User: The site poses a chemical problem: a partly helical surface where oily side chains lie among charged ones, so a binder has to cover the first without stranding the second away from water. The target is UDP-4-amino-4,6-dideoxy-N-acetyl-beta-L-altrosamine N-acetyltransferase from Methanohalophilus, possibly just one domain of it, and the binder is a nanobody.

Target: MEILGILKSNIKLDDFELINYLNLSTTEKEMVRTWRNLEDVRKWMYNDHIISKEEHSTFLDKLHIDCSNFYWLVRHIENGYLGVLSINKVDLKNKHAYFGTYANPESKILGKGYLLDKLAIKLAFNEINLHSLKLEVIEKNKGVIFLHKKVGFEIEGKLKEYVLKKGQWENVVVMGILNRK

Starting nanobody: QVQLQESGGGLVQPGGSLRLSCAASGFTLPIDSFGWFRQAPGKEREFVAASFPIYDATNYADSVKGRFTISTDNAKNTVYLQMNSLNSGDTAVYYCAAITIDFLGPGPQKQLDYWGQGTQVTVSS

A model of the two together, with the target as the first chain:
Amino acid sequence: MEILGILKSNIKLDDFELINYLNLSTTEKEMVRTWRNLEDVRKWMYNDHIISKEEHSTFLDKLHIDCSNFYWLVRHIENGYLGVLSINKVDLKNKHAYFGTYANPESKILGKGYLLDKLAIKLAFNEINLHSLKLEVIEKNKGVIFLHKKVGFEIEGKLKEYVLKKGQWENVVVMGILNRK
Amino acid sequence: QVQLQESGGGLVQPGGSLRLSCAASGFTLPIDSFGWFRQAPGKEREFVAASFPIYDATNYADSVKGRFTISTDNAKNTVYLQMNSLNSGDTAVYYCAAITIDFLGPGPQKQLDYWGQGTQVTVSS
């Protein structure tokens, strides 16, 4: 199986189904857009603009030809939707990528962020055999940094005053994990 | 200077065939993917077909699977869309798109997309 084929497909991992954004139902498309537009999600994104239906439709349409960025809606087989997982800036020569997640704010599953991180690692290391996985997080998000450390990510650097949010320059922490197999 | 130029559109009868071409010029980096999209009057633009040359992979919208074939000619730096068994639902302006990964600048790599101006395909009895 070629890696691009995996990255554009639905994936089963443990008790979760990762539904590729190329395969979302109409209801699921609107659901993930709604989650992305919630204040508790937007405030940690680099761009906290409210995403219109038209902008979201254009984004989804372009994913069909995207060769670097891939997105999944994560669903537990019994407990419903967990959140969103992305793998970004995929470089297959150097075997690295970045990832991002955000949890379904309505889910009552405990440890949503931890589970999403573990699934991202399994996808990156077991399914597409990357050497390393990186993430960027706004420095003020101390809880998420602690969560990533608990999963096994290490701080690798700080991008000073990297993003402008609500008139304030924010630092960004870069974290990484290696595939030590 | 970077250009995508579509050609091959026109009027065709139901059940007929057309071959669209998209010539790419001015690119200094390999093209990582090609795509065909289409837009009918009053409709949103929709995906038709994609080609990923490095992976020798293709993908198609369900509505065109088995009827349309995307292909490339590296010597001519051209992507094609062979359209067979055309019906009225295929009437649209067809757009070529290309993706490159720009690694020449001093900053991090970034994905760039390019679009042609479109070519009209009309299927009428």

How do they meet?

Advisor: All structures and binding outcomes here are computed, and none is measured in an assay. Numbering is sequential along each chain, with no antibody scheme. The nanobody's CDR loops and framework meet the target's helical stretch T58 to I65, the following loop D66 to S68, and nearby L4, K8 and L92. The starting design is the first baseline, and substitutions are always in the binder.

User: The first step is S33T+D113F. S33 in CDR1 hydrogen-bonds to the backbone of target I65, and D113 in CDR3 forms a salt bridge with target K62. Is the variant predicted to bind more strongly?

Advisor: Yes, and it becomes the baseline. T33 keeps the backbone bond, while F113 lies against target T58, K62 and I65. Covering their nonpolar parts, including the lysine's carbon chain, plausibly outweighs the lost salt bridge, though the substitutions are not separated.

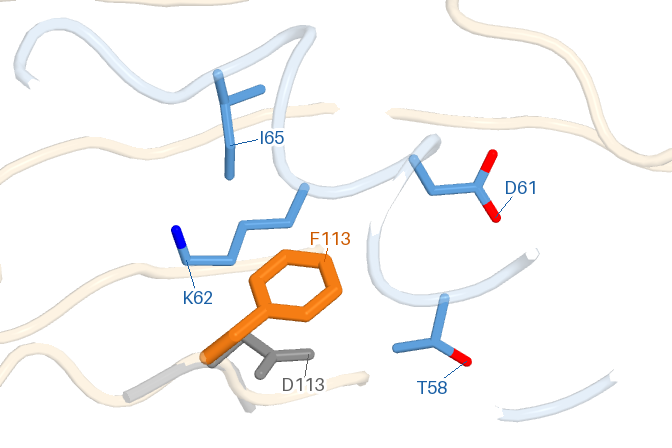
D113F beside target T58, D61, K62 and I65, with the old binder laid onto the new pose; old side chains are gray, new ones orange and target residues blue. Throughout, dashed lines are the polar contacts of just the one model drawn; some don't hold up in repeat predictions, and the text doesn't count them.

User: Next is D32E+D102E. D32 in CDR1 only grazes target C67, and D102 in CDR3 has no lasting contact. Does the modelled variant hold on as well?

Advisor: Yes, even better, so both carry forward. E32 rests on target C67 and hydrogen-bonds to S68, while E102 stays out of contact. The extra methylene at 32 probably supplies the reach, though a contribution from E102 remains possible.

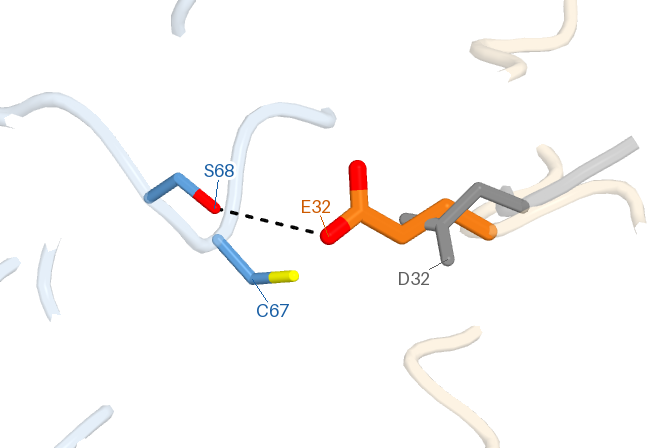
D32E with target C67 and S68.

User: G35 in CDR1 and A98 in CDR3 each brush target I65. Where does G35F+A98V land in the predictions?

Advisor: Far below the baseline, with no reliable binding arrangement. Both substitutions add bulk near target I65, so crowding, there or within the nanobody, is a reasonable guess.

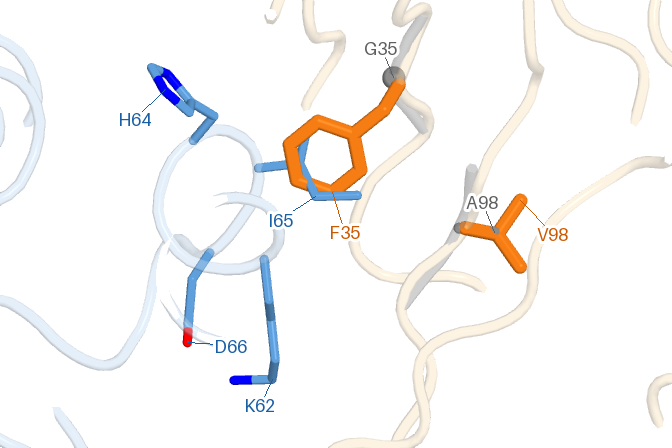
G35F+A98V laid onto the earlier design's pose, with target K62, H64, I65 and D66.

User: T33 bonds to the backbone of target I65, which binder F34 hardly reaches. Is T33S+F34Y expected to enhance or reduce affinity?

Advisor: Expected to do neither, so the baseline stays. S33 makes the same bond and Y34 remains peripheral. Either small hydroxyl residue seems to serve at 33, which hints that D113F mattered more in the first step.

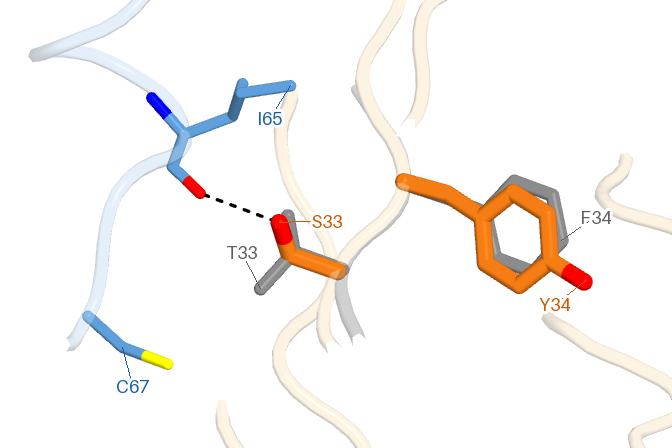
T33S+F34Y with target I65 and C67.

User: In I54R+P108E+F113Y, I54 in CDR2 skims target C67, P108 in CDR3 skims K89 and Y162, and F113 covers T58, K62 and I65. Is this a stronger binder in the model?

Advisor: No, much weaker. R54 and E108 find no stable partner. Y113 hydrogen-bonds to target D66 but leaves T58, and binder E32 loses its hold on target C67 and S68. The new bond apparently cannot offset the losses, for which any of the substitutions could be responsible.

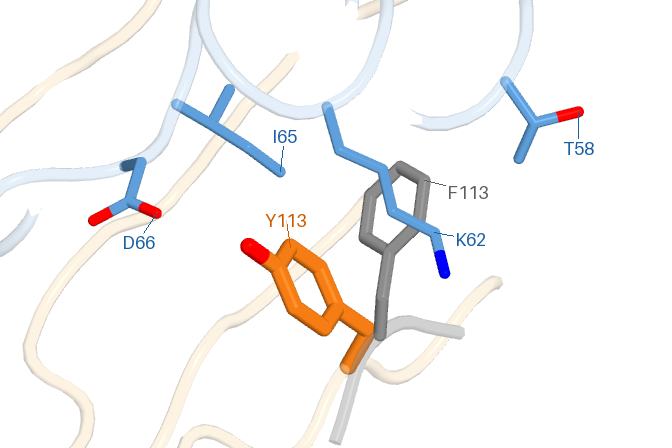
F113Y with target T58, K62, I65 and D66.

User: E32 engages target C67 and S68. In CDR3, A97 grazes target I65, and I99 sits against K62, I65 and D66. Is E32A+A97H+I99L predicted to hold on as well?

Advisor: No, less well. H97 gains packing on target I65, but L99 keeps only I65, and A32 scarcely reaches C67 and cannot bond to S68. Leucine branches farther out than isoleucine, so it may fit this spot less closely despite its equal size.

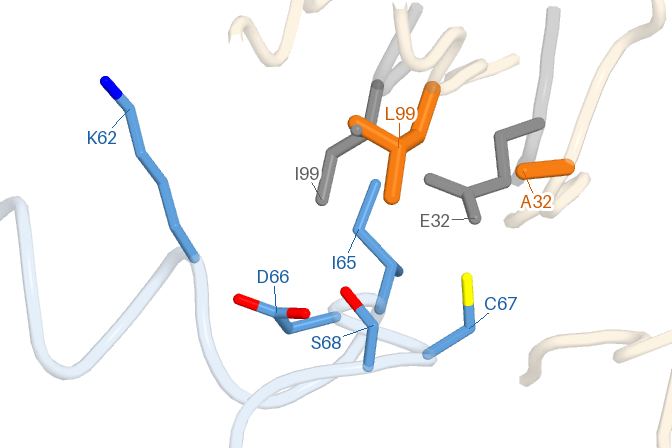
I99L+E32A with target K62, I65, D66, C67 and S68.

User: F52 in CDR2 nestles among target L4, K8, I65 and C67, while Q109 and L112 in CDR3 touch nothing consistently. Where is F52Y+Q109K+L112S predicted to land?

Advisor: Above the baseline, which it replaces. Y52 keeps the ring's contacts and adds a hydrogen bond to the backbone of target H64. K109 bonds to target S68, S112 stays free, and binder F113 now also reaches target D61. Adding polar bonds without giving up packing is the likely benefit.

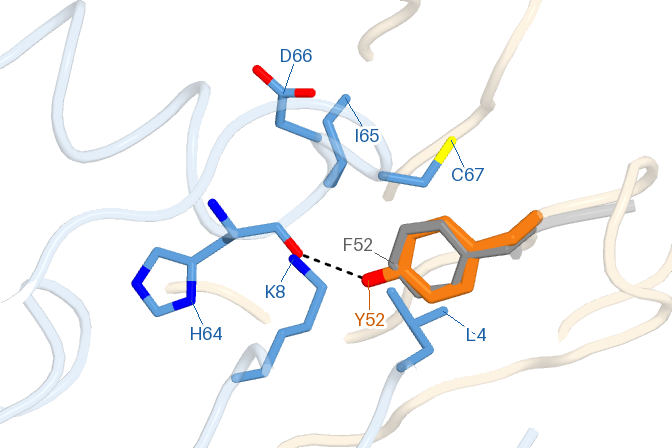
F52Y with target L4, K8, H64, I65, D66 and C67.

User: E32D+Y52F restores the original residues where E32 bonds to target S68 and Y52 to the H64 backbone. Is the expected effect enhancing or reducing?

Advisor: Reducing. Both bonds disappear, and D32 only brushes target C67, although F52 retains the ring packing. This supports the value of E32 and Y52 as a pair, without dividing the credit.

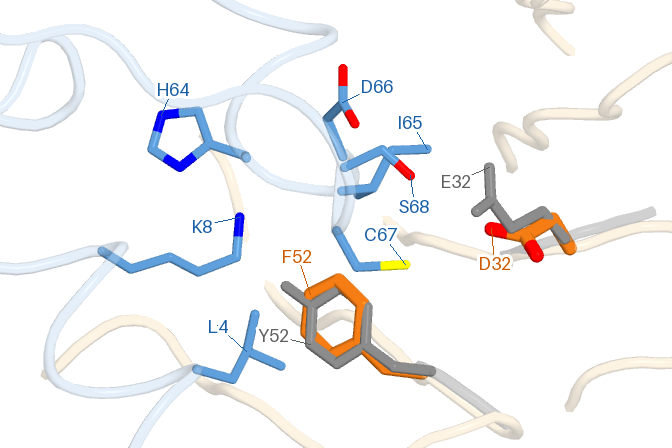
Y52F+E32D with target L4, K8, H64, I65, D66, C67 and S68.

User: Neither P53 in CDR2 nor L104 in CDR3 keeps contact with the target. Is P53R+L104R a stronger predicted binder?

Advisor: No, about equivalent, and the baseline stands. Neither arginine engages the target, so the added charges presumably sit in water.

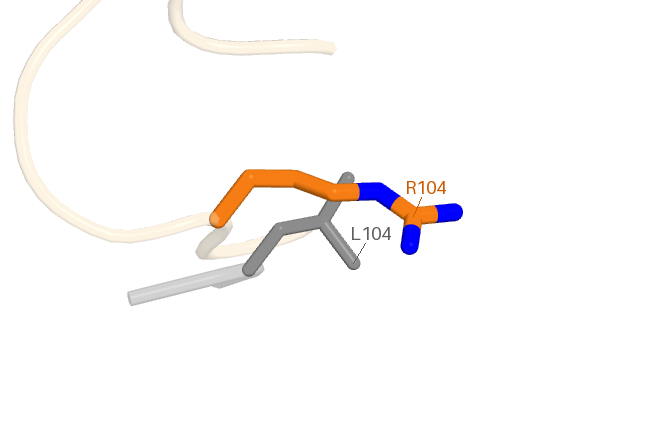
L104R, with no target residue close enough to be drawn.

User: A97 lightly touches target I65, and F113 spans T58, D61, K62 and I65. Does A97R+F113T hold on as well in the model?

Advisor: No, far less well, and no dependable pose emerges. Threonine is probably too small to replace the ring, and arginine may bring unwelcome bulk and charge near target I65.

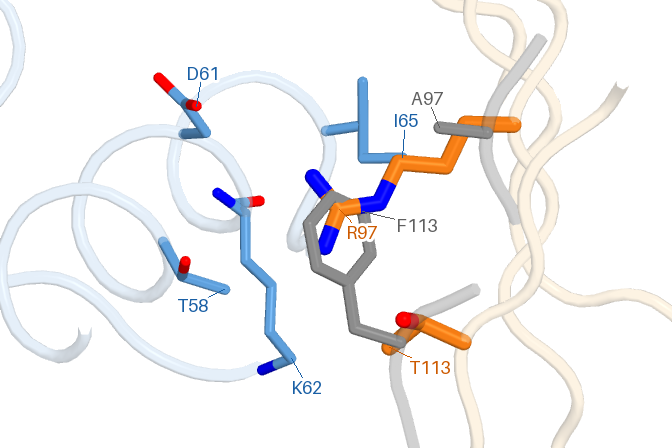
F113T+A97R with target T58, D61, K62 and I65.

User: Y52F+F113G alters the tyrosine bonded to target H64 and the ring on the target's helix. Where do the predictions place it?

Advisor: Far below the baseline. F52 loses the backbone bond, G113 hardly meets target K62, and binder Q111 lets go of K62 too. Y52F also appears in the milder setback of E32D+Y52F, so losing the ring at 113 is probably the larger cost.

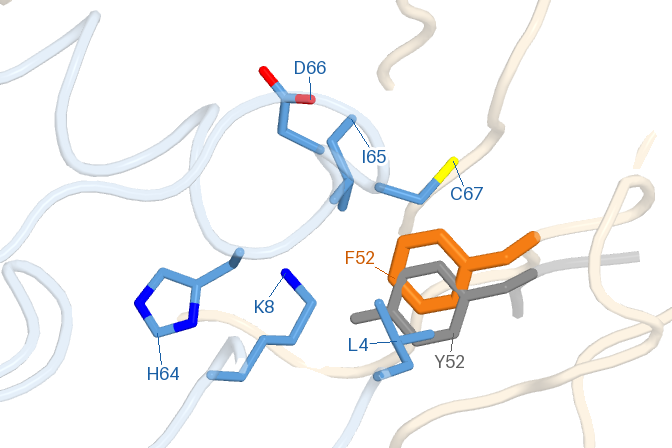
Y52F with target L4, K8, H64, I65, D66 and C67.

User: T33 bonds to the target's I65 backbone and touches C67, Y55 in CDR2 covers target M1, C67 and L92, and K109 bonds to target S68. What is the expected effect of T33M+Y55I+K109H on affinity?

Advisor: Strongly reducing, with no credible complex to inspect. Methionine lacks the hydroxyl, isoleucine lacks the broad ring, and histidine is shorter than lysine. Any of these could matter.

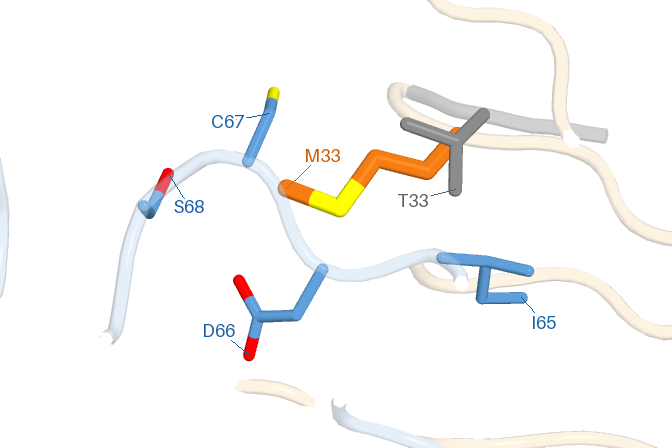
T33M with target I65, D66, C67 and S68.

User: A57 in CDR2 grazes target M1, P108 grazes K89, and F113 lies along T58, D61, K62 and I65. Is A57K+P108R+F113Y predicted to be stronger?

Advisor: No, much weaker. K57 touches target E2, R108 makes no lasting contact, and Y113 keeps the ring's partners except D61. These modest shifts do not explain so large a drop. Both F113Y variants also replace P108, so an altered CDR3 shape is as plausible as a poorly placed hydroxyl.

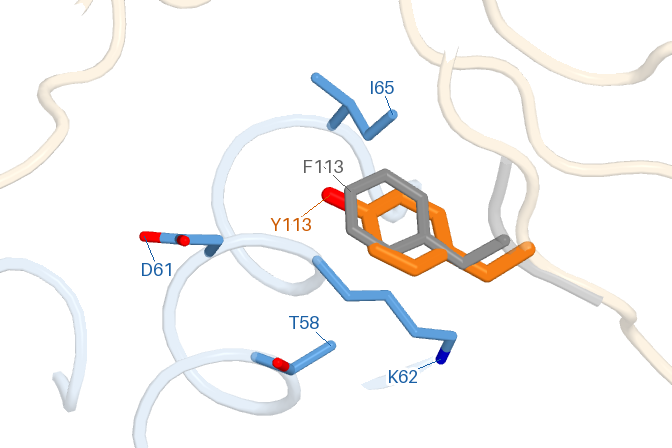
F113Y with target T58, D61, K62 and I65.

User: A98 brushes target I65, and I99 presses against K62, I65 and D66. Is A98P+I99T modelled to hold on as well?

Advisor: No, far less well, and its placement is uncertain. Proline may distort the strand entering CDR3, while threonine offers less nonpolar surface than isoleucine.

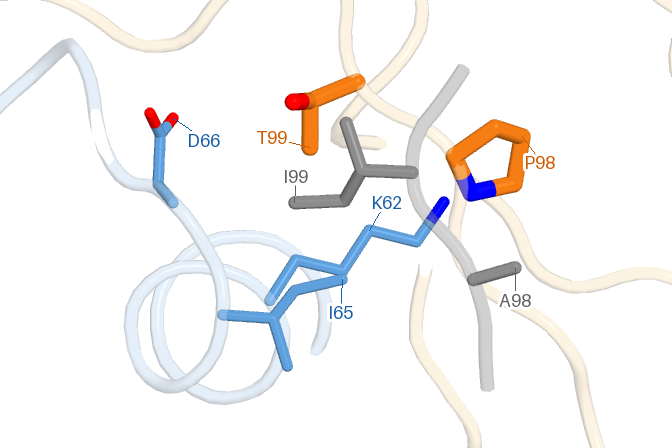
I99T+A98P with target K62, I65 and D66.

User: Y52 contacts target L4, K8, H64, I65 and C67, and F113 covers the helix around K62. Where is Y52I+F113N predicted to land?

Advisor: Far below the baseline, without a trustworthy pose. Both aromatic faces are gone, and neither a branched aliphatic nor a small amide is likely to cover the same surface.

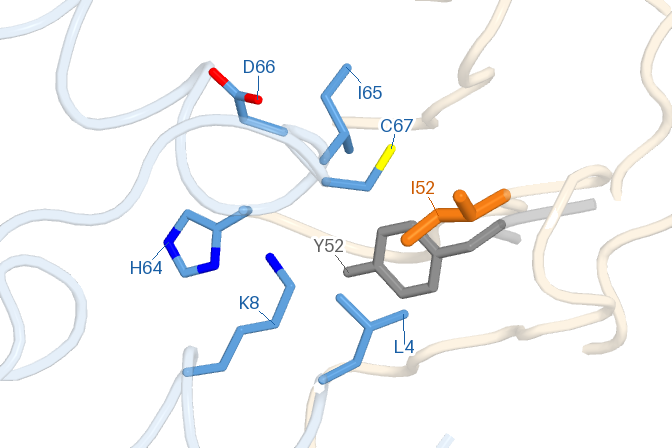
Y52I with target L4, K8, H64, I65, D66 and C67.

User: Y52L+F113Q replaces those same rings on either side of target I65. Is it expected to enhance or reduce affinity?

Advisor: To reduce it greatly, again with no settled pose. Glutamine's extra length and leucine's different branching apparently do not make up for the rings, though the individual costs remain unknown.

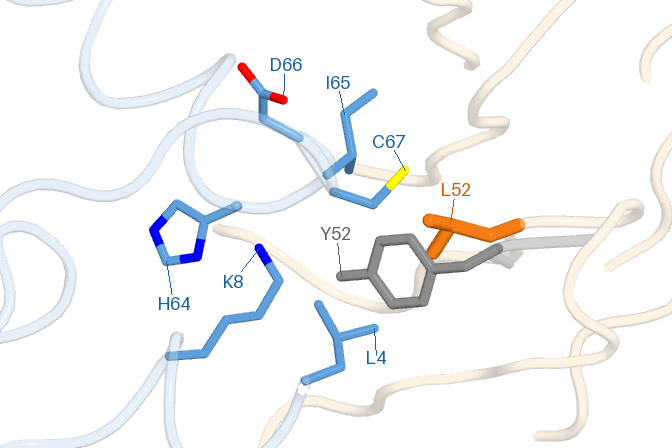
Y52L laid onto the earlier design's pose, with target L4, K8, H64, I65, D66 and C67.

User: I99 and F113 both lean on target K62 and I65, with I99 also reaching D66 and F113 reaching T58 and D61. Is I99T+F113I a stronger binder by prediction?

Advisor: No, much weaker. T99 retains only target I65, and I113 only K62 and I65. Both are smaller than the residues they replace, suggesting that an oily side chain at 113 is not enough when coverage of the helix shrinks.

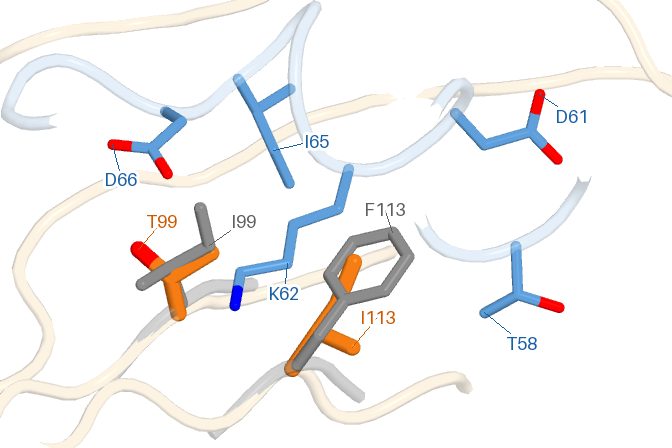
F113I+I99T with target T58, D61, K62, I65 and D66.

User: Y52 sits among target L4, K8, I65 and C67 and bonds to H64, while A57 skims M1. Is Y52M+A57G predicted to hold on as well?

Advisor: No, less well. M52 keeps target L4 and C67 but loses K8, I65 and the H64 bond, while G57 still skims M1. A flexible chain seems to fill only part of the ring's place.

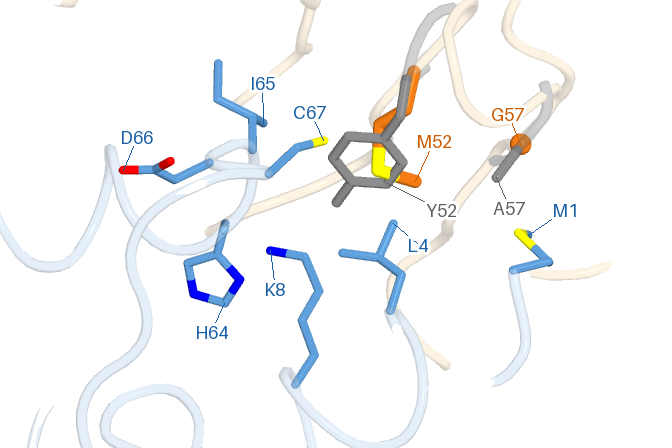
Y52M+A57G with target M1, L4, K8, H64, I65, D66 and C67.

User: Which design comes out best overall?

Advisor: The baseline reached with F52Y+Q109K+L112S. It carries D32E+S33T+F52Y+D102E+Q109K+L112S+D113F, has a confidently modelled interface, and is predicted to bind far better than the start.

Final nanobody: QVQLQESGGGLVQPGGSLRLSCAASGFTLPIETFGWFRQAPGKEREFVAASYPIYDATNYADSVKGRFTISTDNAKNTVYLQMNSLNSGDTAVYYCAAITIEFLGPGPKKQSFYWGQGTQVTVSS

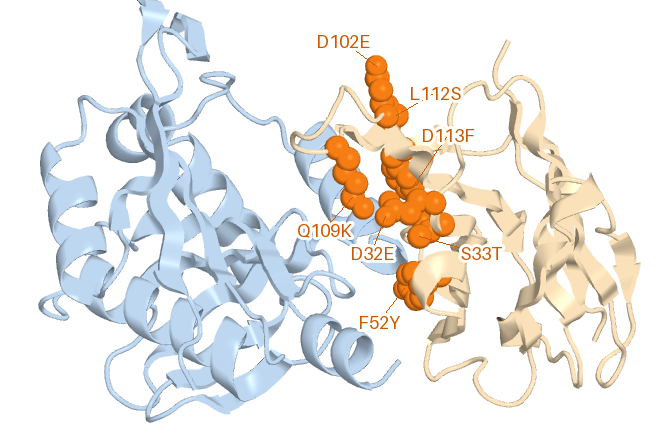
The whole final complex, with the target pale blue, the binder pale orange and side chains that differ from the start as orange spheres.

User: What does this target want from a binder?

Advisor: The predictions favor a close nonpolar enclosure of target I65, built from binder F37, F47, A50, Y52, I99 and F113. They favor phenylalanine at 113 across the target's helix, isoleucine at 99 beside it, and tyrosine at 52 to combine ring packing with a bond to the target's H64 backbone. Binder Y55 extends the cover to target M1, C67 and L92.

Around that core, they favor polar groups with the right reach: serine or threonine at 33 for the target's I65 backbone, glutamate at 32 and lysine at 109 for target S68, and glutamine at 111 for target K62, D66 and N69. Binder positions 53 and 104 tolerate arginine without predicted gain.

They disfavor variants that give up the rings at 52 or 113, shrink I99, add bulk at 35, 97 or 98, or replace P108. Every step combines substitutions, so these warnings are firmer for the combinations than for any single position.